User: The site on this acylphosphatase from Rhizobiaceae poses a mixed chemical problem: a helix bearing acidic, basic and oily side chains runs into a loop and a strand with backbone groups open to hydrogen bonding. How does an antibody Fv fit such a surface?

Target: MTAKADQMTVGFTFSGRLEPQGFVAFAEHRAARLSLGLTIASCDRDRCRLTLSGPEALIDAFEMAVSLGPYDSIVLDVSRFQTDEDLPAKAAS

Starting Fv: VH: QVQLVQSGAEVKKPGASVKVSCKASGYTFTKSIINWVRQAPGQGLEWMGDINASSGDTQYDKKFQGRVTMTRDTSISTAYMELSRLRSDDTAVYYCAREALSPDPSELKHVWGQGTTVTVSS VL: DIQMTQSPSFLSASVGDRVTITCRASQGIGILLAWYQQKPEKAPKRLIYAASYLDSGVPSRFSGSGSGTEFTLTISSLQPEDFATYYCQQGDDVLLTFGQGTKLEIK

Predicted starting complex, target first:
Amino acid sequence: MTAKADQMTVGFTFSGRLEPQGFVAFAEHRAARLSLGLTIASCDRDRCRLTLSGPEALIDAFEMAVSLGPYDSIVLDVSRFQTDEDLPAKAAS
Amino acid sequence: QVQLVQSGAEVKKPGASVKVSCKASGYTFTKSIINWVRQAPGQGLEWMGDINASSGDTQYDKKFQGRVTMTRDTSISTAYMELSRLRSDDTAVYYCAREALSPDPSELKHVWGQGTTVTVSS
Amino acid sequence: DIQMTQSPSFLSASVGDRVTITCRASQGIGILLAWYQQKPEKAPKRLIYAASYLDSGVPSRFSGSGSGTEFTLTISSLQPEDFATYYCQQGDDVLLTFGQGTKLEIK
């Protein structure tokens, strides 16, 4: 049984000045195009919390795209968390 | 199993409207974005727009803005595309295609309907 | 609009050949490119998403590569069922765009 490239689940908090409906719509379209599993936990004008499941390279591409945001949202900070697997904290910076 | 089944072929006169249906089965319909793509005889694929099956939010290519309306009825797991003020160059096969939205990557199968031929002639 | 240009538009090849089709985007699209196969009178079928990831059930003789503005689809050993038209499609914009297609015929 060969595992597909490094499947993982990563949580994100995107913070800034968000338009929640447009931000969620953008995130959903991007996840669909990358074939990533997506759960939106919450999204308001200050922050959006979500999780992604899939190959690490595609999760990285998602983060890049959503950090630029749709034109009616401004993302000022992005933080990640791993679900149940620990990774070295210094790798994140 | 995961299927999109479209309504049958239509023959229309110029100036009329057509409404094509796309019925989903084998998955949770609201966990999807439905794209509409057409293909004129002997031509390539042309994206028309999409609809989020949960929210009903739509995006249309500007070529069709003002003539196309995409809707859905979640109670019967069906998406619709209506194109008005038909012209002869709207003769094409019209496809619906699913982009999945699910927390589980194993449920993200990309599926197309069988196509609906619309012929516009006087 | 992001324009997608495929080359060649038409390709003639024999069973067993290695075939390469290219797709160029008018601006950078990262890896947000898909490849589709369409046989006559059939709906398209997605082969590759995110430039290089095979869709479920797609034979391993298909592969994709590229990023930014240039992308390739490769069939390592052509089979009789591979004669079809191939389309690339960018997914970087909210509005999707297809390439004009590459028709692959048996020599």

Reply: The structures and outcomes here are all computed, and none comes from an experiment. H: and L: mark the antibody's heavy and light chains, each numbered sequentially, while target residues have no prefix.

At the start, the heavy chain meets E28 and H29 on the helix, and its CDR-H3 lies along S35 to L38. The light chain gathers around R30, R33 and L34 and extends to P55 and L58. Each mutant is made from, and compared with, the best design so far, called the baseline.

User: What does H:P103→R/L:A50→P do?

Reply: It is expected to reduce affinity sharply. In the baseline, H:P103 grazes G37, L38, T39 and S53, and L:A50 rests against L58. The mutant cannot be placed reliably, so its contacts are unknown. Removing one proline and adding another may disturb both loops, but neither substitution can be blamed alone.

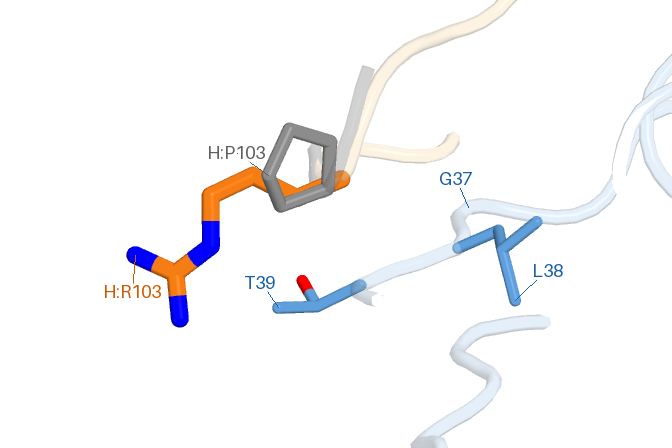
H:P103→R near target G37, L38 and T39, with the old side chain gray, the new one orange and the target's residues blue. Here and below, any dashes link polar atoms that lie close in one sampled model; the description keeps to bonds found in a majority of the models.

User: And H:L108→Y?

Reply: This mutant ranks lower. The CDR-H3 leucine lies against S35 and L36, whereas tyrosine meets G37 instead. The backbone hydrogen bonds from H:S102 to L38 and from L:D93 to R33 disappear, as does the contact of H:P105 with S53. The rigid ring may shift how the antibody sits.

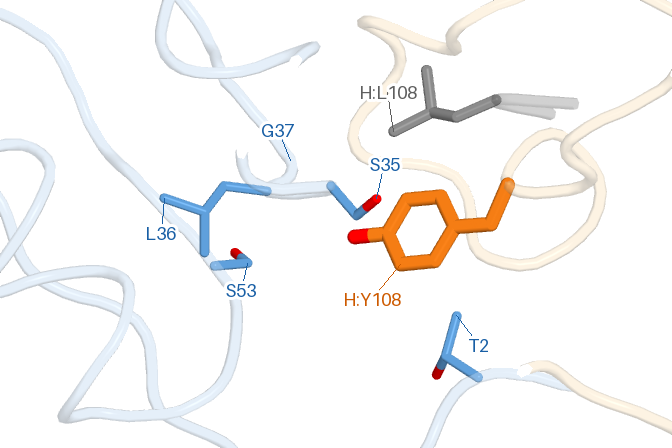
H:L108→Y beside target S35, L36, G37 and S53.

User: What about L:A50→F?

Reply: It is expected to be a far weaker binder. Alanine's methyl group in CDR-L2 touches L58, and with phenylalanine no dependable binding arrangement emerges. There is probably too little room for a ring here.

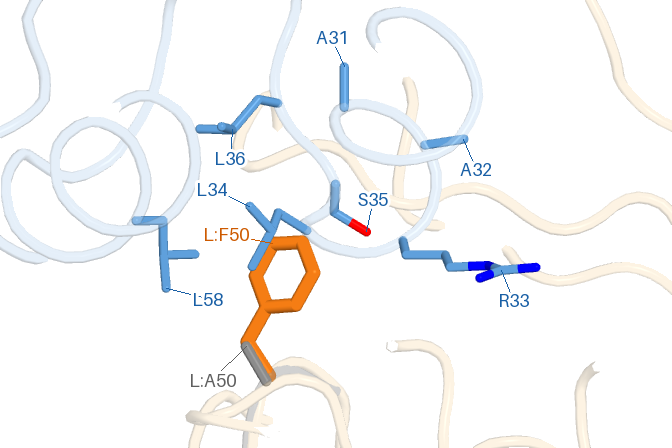
L:A50→F overlaid on the baseline's pose, near target L34, S35 and L58.

User: How does H:L108→R/L:D92→E fare?

Reply: The pair is expected to enhance affinity and becomes the baseline. Arginine keeps leucine's contact with L36, adds G37, and hydrogen-bonds to Q7 and the S35 backbone. Its long stem and polar tip plausibly suit a patch offering both packing and hydrogen-bond acceptors. In CDR-L3, glutamate retains aspartate's salt bridge and backbone hydrogen bond with R30.

Elsewhere, H:L101 reaches A31 and takes over backbone pairing with L38 from H:S102, H:K31 bonds to the L38 backbone, and H:P105 leaves S53. The contacts change more at H:108 than at L:92, but the credit belongs to the pair.

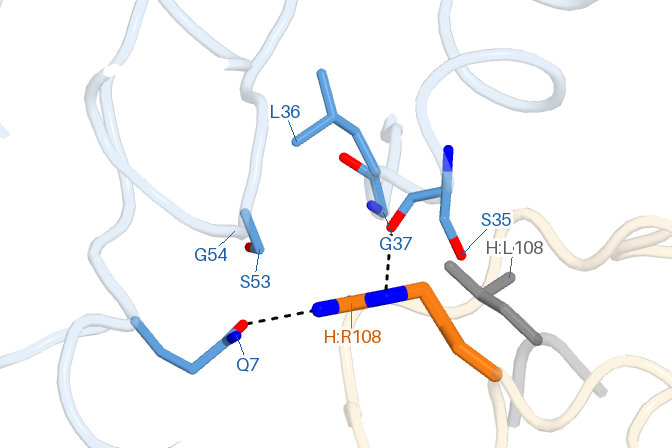
H:L108→R among target Q7, S35, L36 and G37.

User: What happens with H:N52→S?

Reply: It is predicted to improve binding and is carried forward. Serine in CDR-H2 hydrogen-bonds to E28, as asparagine does, but now H:S54 also bonds to E28, H:I33 leans on it, and H:K31 bonds to T39. The shorter side chain may let its neighbours settle closer around the carboxylate.

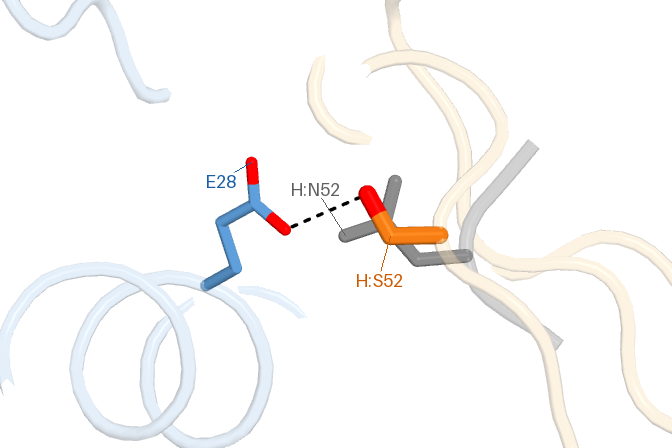
H:N52→S next to target E28.

User: And H:R108→L/L:G91→A?

Reply: Together they are predicted to impair binding. Arginine's hold on Q7, L36 and G37 is gone, and leucine finds no lasting partner. At L:91, glycine's backbone hydrogen bond to R33 gives way to simple packing by alanine. Either loss could explain the drop.

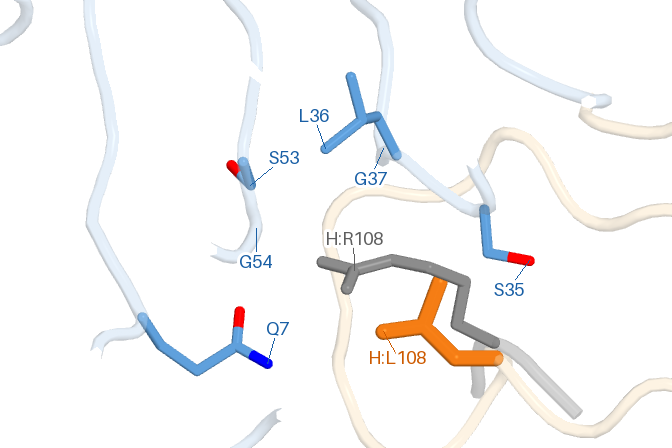
H:R108→L with target Q7, S35, L36 and G37.

User: What comes of L:V94→W/L:L96→W?

Reply: The mutant ranks about level with the baseline, which stays. L:W94 keeps the backbone hydrogen bond to R33 and spreads over A25, F26 and H29, while L:W96 lies against R33 much as leucine does. The rings seem to fit, but the added contact brings no predicted gain.

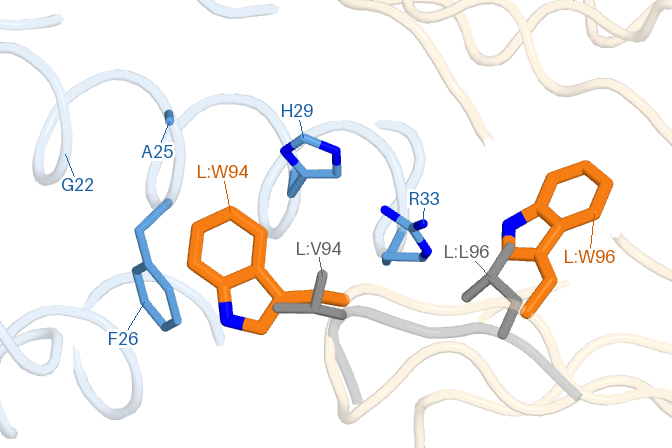
L:V94→W/L:L96→W by target A25, F26, H29 and R33.

User: How about H:R108→H/L:G91→D?

Reply: This is expected to be a weaker binder. Histidine gives up Q7 and G37, sitting against S35 and L36 and bonding to the side chain and backbone of S35, while framework residue L:R46 loses its own bond to S35. Aspartate replaces glycine's backbone bond to R33 with packing and a salt bridge. H:E99 also gains packing against R33, and L:V94 against H29. The new charge pair and other additions apparently fail to repay what is lost.

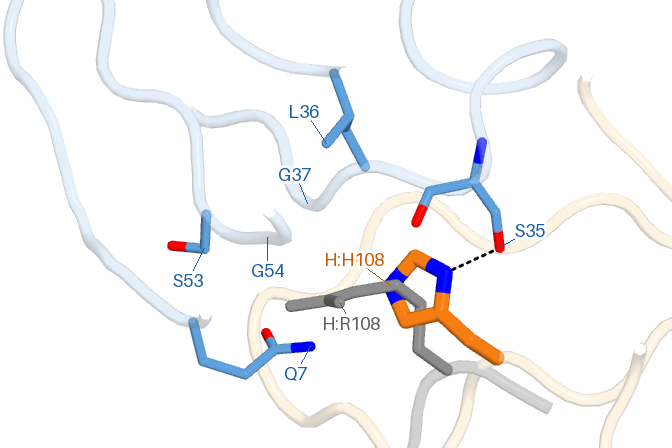
H:R108→H near target Q7, S35, L36 and G37.

User: What does H:E99→M do?

Reply: It is expected to leave affinity about unchanged, and is not kept. Both side chains touch A32, but methionine cannot form glutamate's salt bridge with R33. That bridge may be worth little overall, perhaps because pairing charges means stripping water from them.

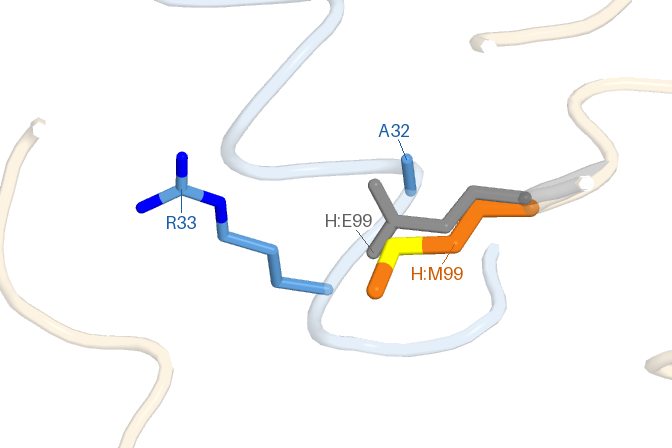
H:E99→M beside target A32 and R33.

User: And H:R108→K/L:Y53→T?

Reply: That combination ranks lower. Lysine keeps the positive charge, but bonds to the backbones of S35 and S53 in place of arginine's contacts with Q7, L36 and G37. Threonine only skims L58, where tyrosine covers both P55 and L58, and the L:R46 bond to S35 is lost. Reduced packing at either position could be responsible.

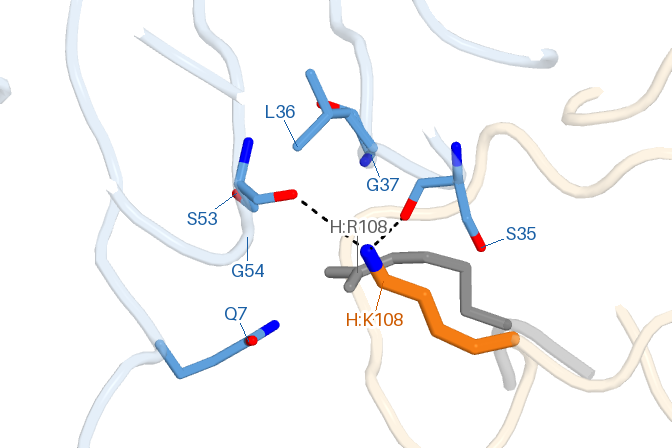
H:R108→K among target Q7, S35, L36, G37 and S53.

User: What about L:G91→W/L:D93→W?

Reply: These substitutions are predicted to impair binding severely. Both positions lose their backbone hydrogen bonds to R33. The tryptophans press against R33 and L34 instead, with L:W93 also reaching R30 and A65. Although H:E99 gains packing with R33 and H:R108 with S35, H:K31 lets go of L38 and T39, and H:I33 of E28. Bulk in CDR-L3 may tilt CDR-H1 away from the target.

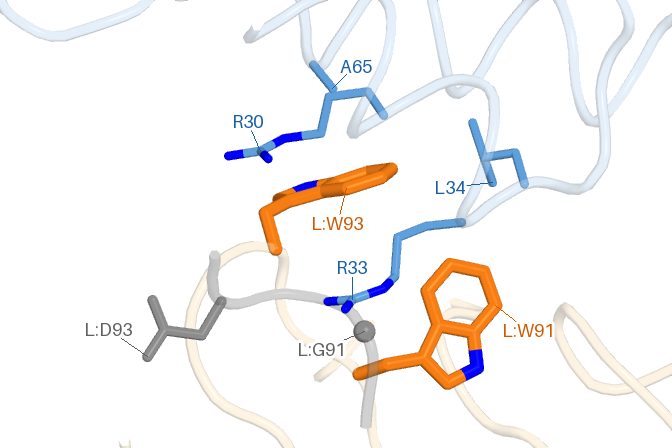
L:G91→W/L:D93→W with target R30, R33, L34 and A65.

User: How does H:A100→P/H:P103→F compare?

Reply: Predicted binding is much the same, so the baseline stands. Like alanine, proline at H:100 only brushes A32 and L36, adding a faint touch of S35. Phenylalanine turns the glancing contact at H:103 into packing across T9, G37, L38, T51, L52 and S53. The contacts do not explain why this brings no benefit.

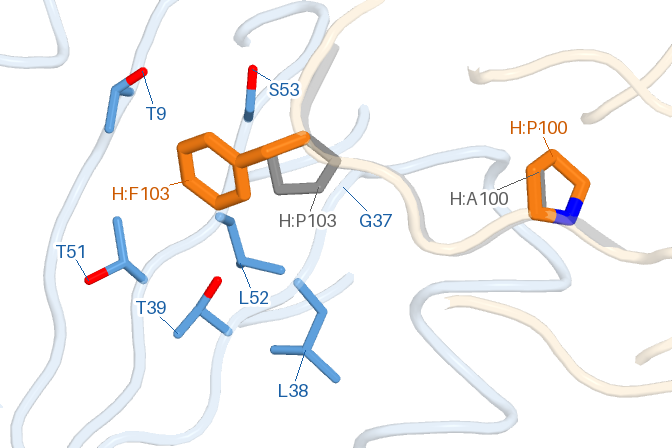
H:A100→P/H:P103→F near target T9, G37, L38, T51, L52 and S53.

User: And H:S52→T/L:Y53→W?

Reply: It ranks alongside the baseline and is not adopted. Threonine loses serine's hydrogen bond and hardly meets E28 or H29, and the bonds from H:S54 to E28 and L:R46 to S35 also go. Tryptophan preserves tyrosine's cover of P55 and L58 and adds T2. A gain may offset a loss, though the pair cannot show that.

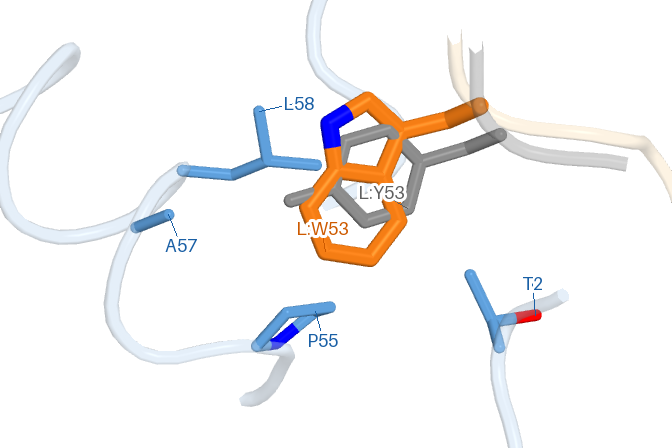
L:Y53→W beside target T2, P55, A57 and L58.

User: What happens with H:R108→H/L:D93→Y?

Reply: The mutant is expected to be a comparable binder, and the baseline holds. Histidine again trades Q7 and G37 for bonds to S35, tyrosine keeps aspartate's backbone bond to R33, and H:L101 gains packing with L38. Since histidine is tolerated here, L:G91→D is the likelier cause of the earlier drop, unless tyrosine is compensating.

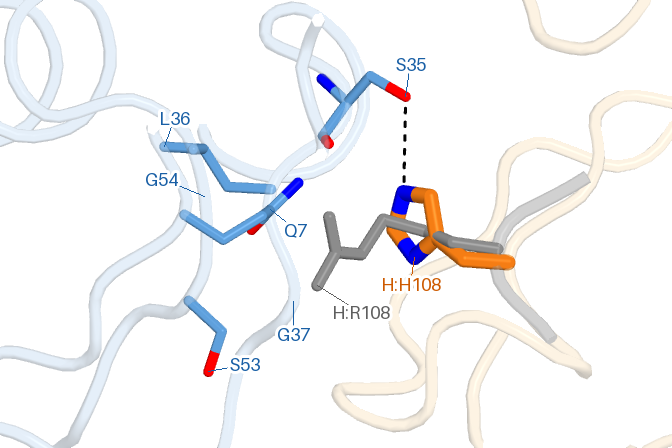
H:R108→H alongside target Q7, S35, L36 and G37.

User: What about H:K31→Y/H:P105→Q?

Reply: Little change in affinity is expected, and neither substitution is kept. Tyrosine preserves lysine's hydrogen bond to T39 but not that to the L38 backbone, and glutamine touches Q7 as proline does. New packing of H:L101 with L38 and L:V94 with Y71 may balance the missing bond.

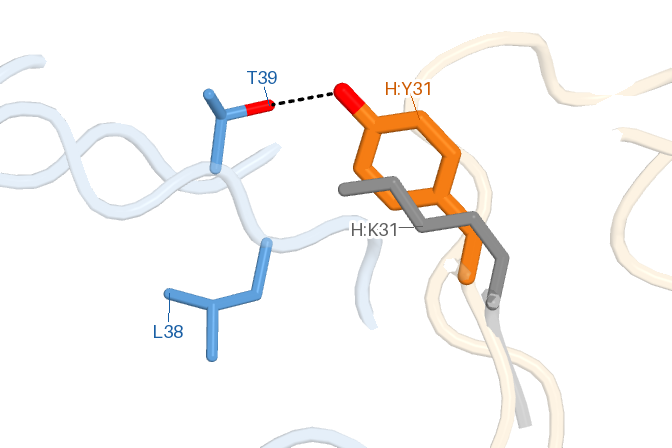
H:K31→Y next to target L38 and T39.

User: Which design comes out best overall?

Reply: The one carrying H:N52→S/H:L108→R/L:D92→E. It ranks far higher than the start, and its interface is predicted with confidence.

Its sequence: VH: QVQLVQSGAEVKKPGASVKVSCKASGYTFTKSIINWVRQAPGQGLEWMGDISASSGDTQYDKKFQGRVTMTRDTSISTAYMELSRLRSDDTAVYYCAREALSPDPSERKHVWGQGTTVTVSS VL: DIQMTQSPSFLSASVGDRVTITCRASQGIGILLAWYQQKPEKAPKRLIYAASYLDSGVPSRFSGSGSGTEFTLTISSLQPEDFATYYCQQGEDVLLTFGQGTKLEIK

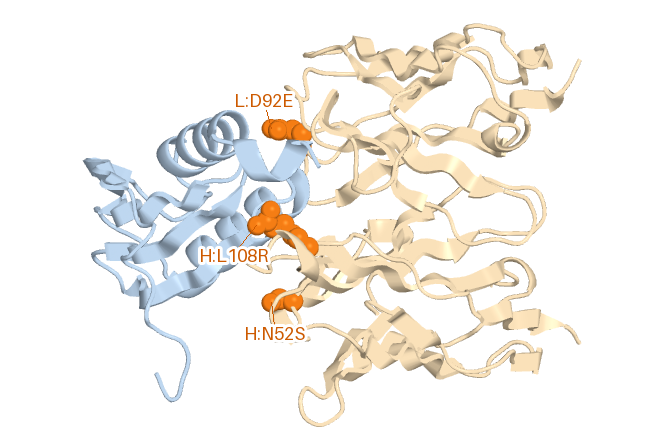
The whole final complex, with the target pale blue, the binder pale orange and the side chains that differ from the start as orange spheres.

User: So what does this target want from a binder?

Reply: On the helix, the predictions favor a CDR-L3 whose backbone at L:91, L:93 and L:94 hydrogen-bonds to R33, with an acidic side chain at L:92 facing R30. Glycine looks safest at L:91, since every mutant replacing it ranks lower, though each carries another substitution. At E28, they prefer serine to asparagine at H:52, supported by H:S54 and H:I33.

Along the loop and strand, they favor backbone pairing with L38 and a side chain at H:108 that both packs and hydrogen-bonds: arginine in the best design, with histidine a possible alternative. Near P55 and L58, they point to a small residue at L:50 and probably an aromatic ring at L:53.

They argue against bulk at L:50, tyrosine at H:108, and paired tryptophans at L:91 and L:93. Large rings appear tolerated at L:94, L:96 and H:103, but covering more of the target there brings no predicted gain in affinity.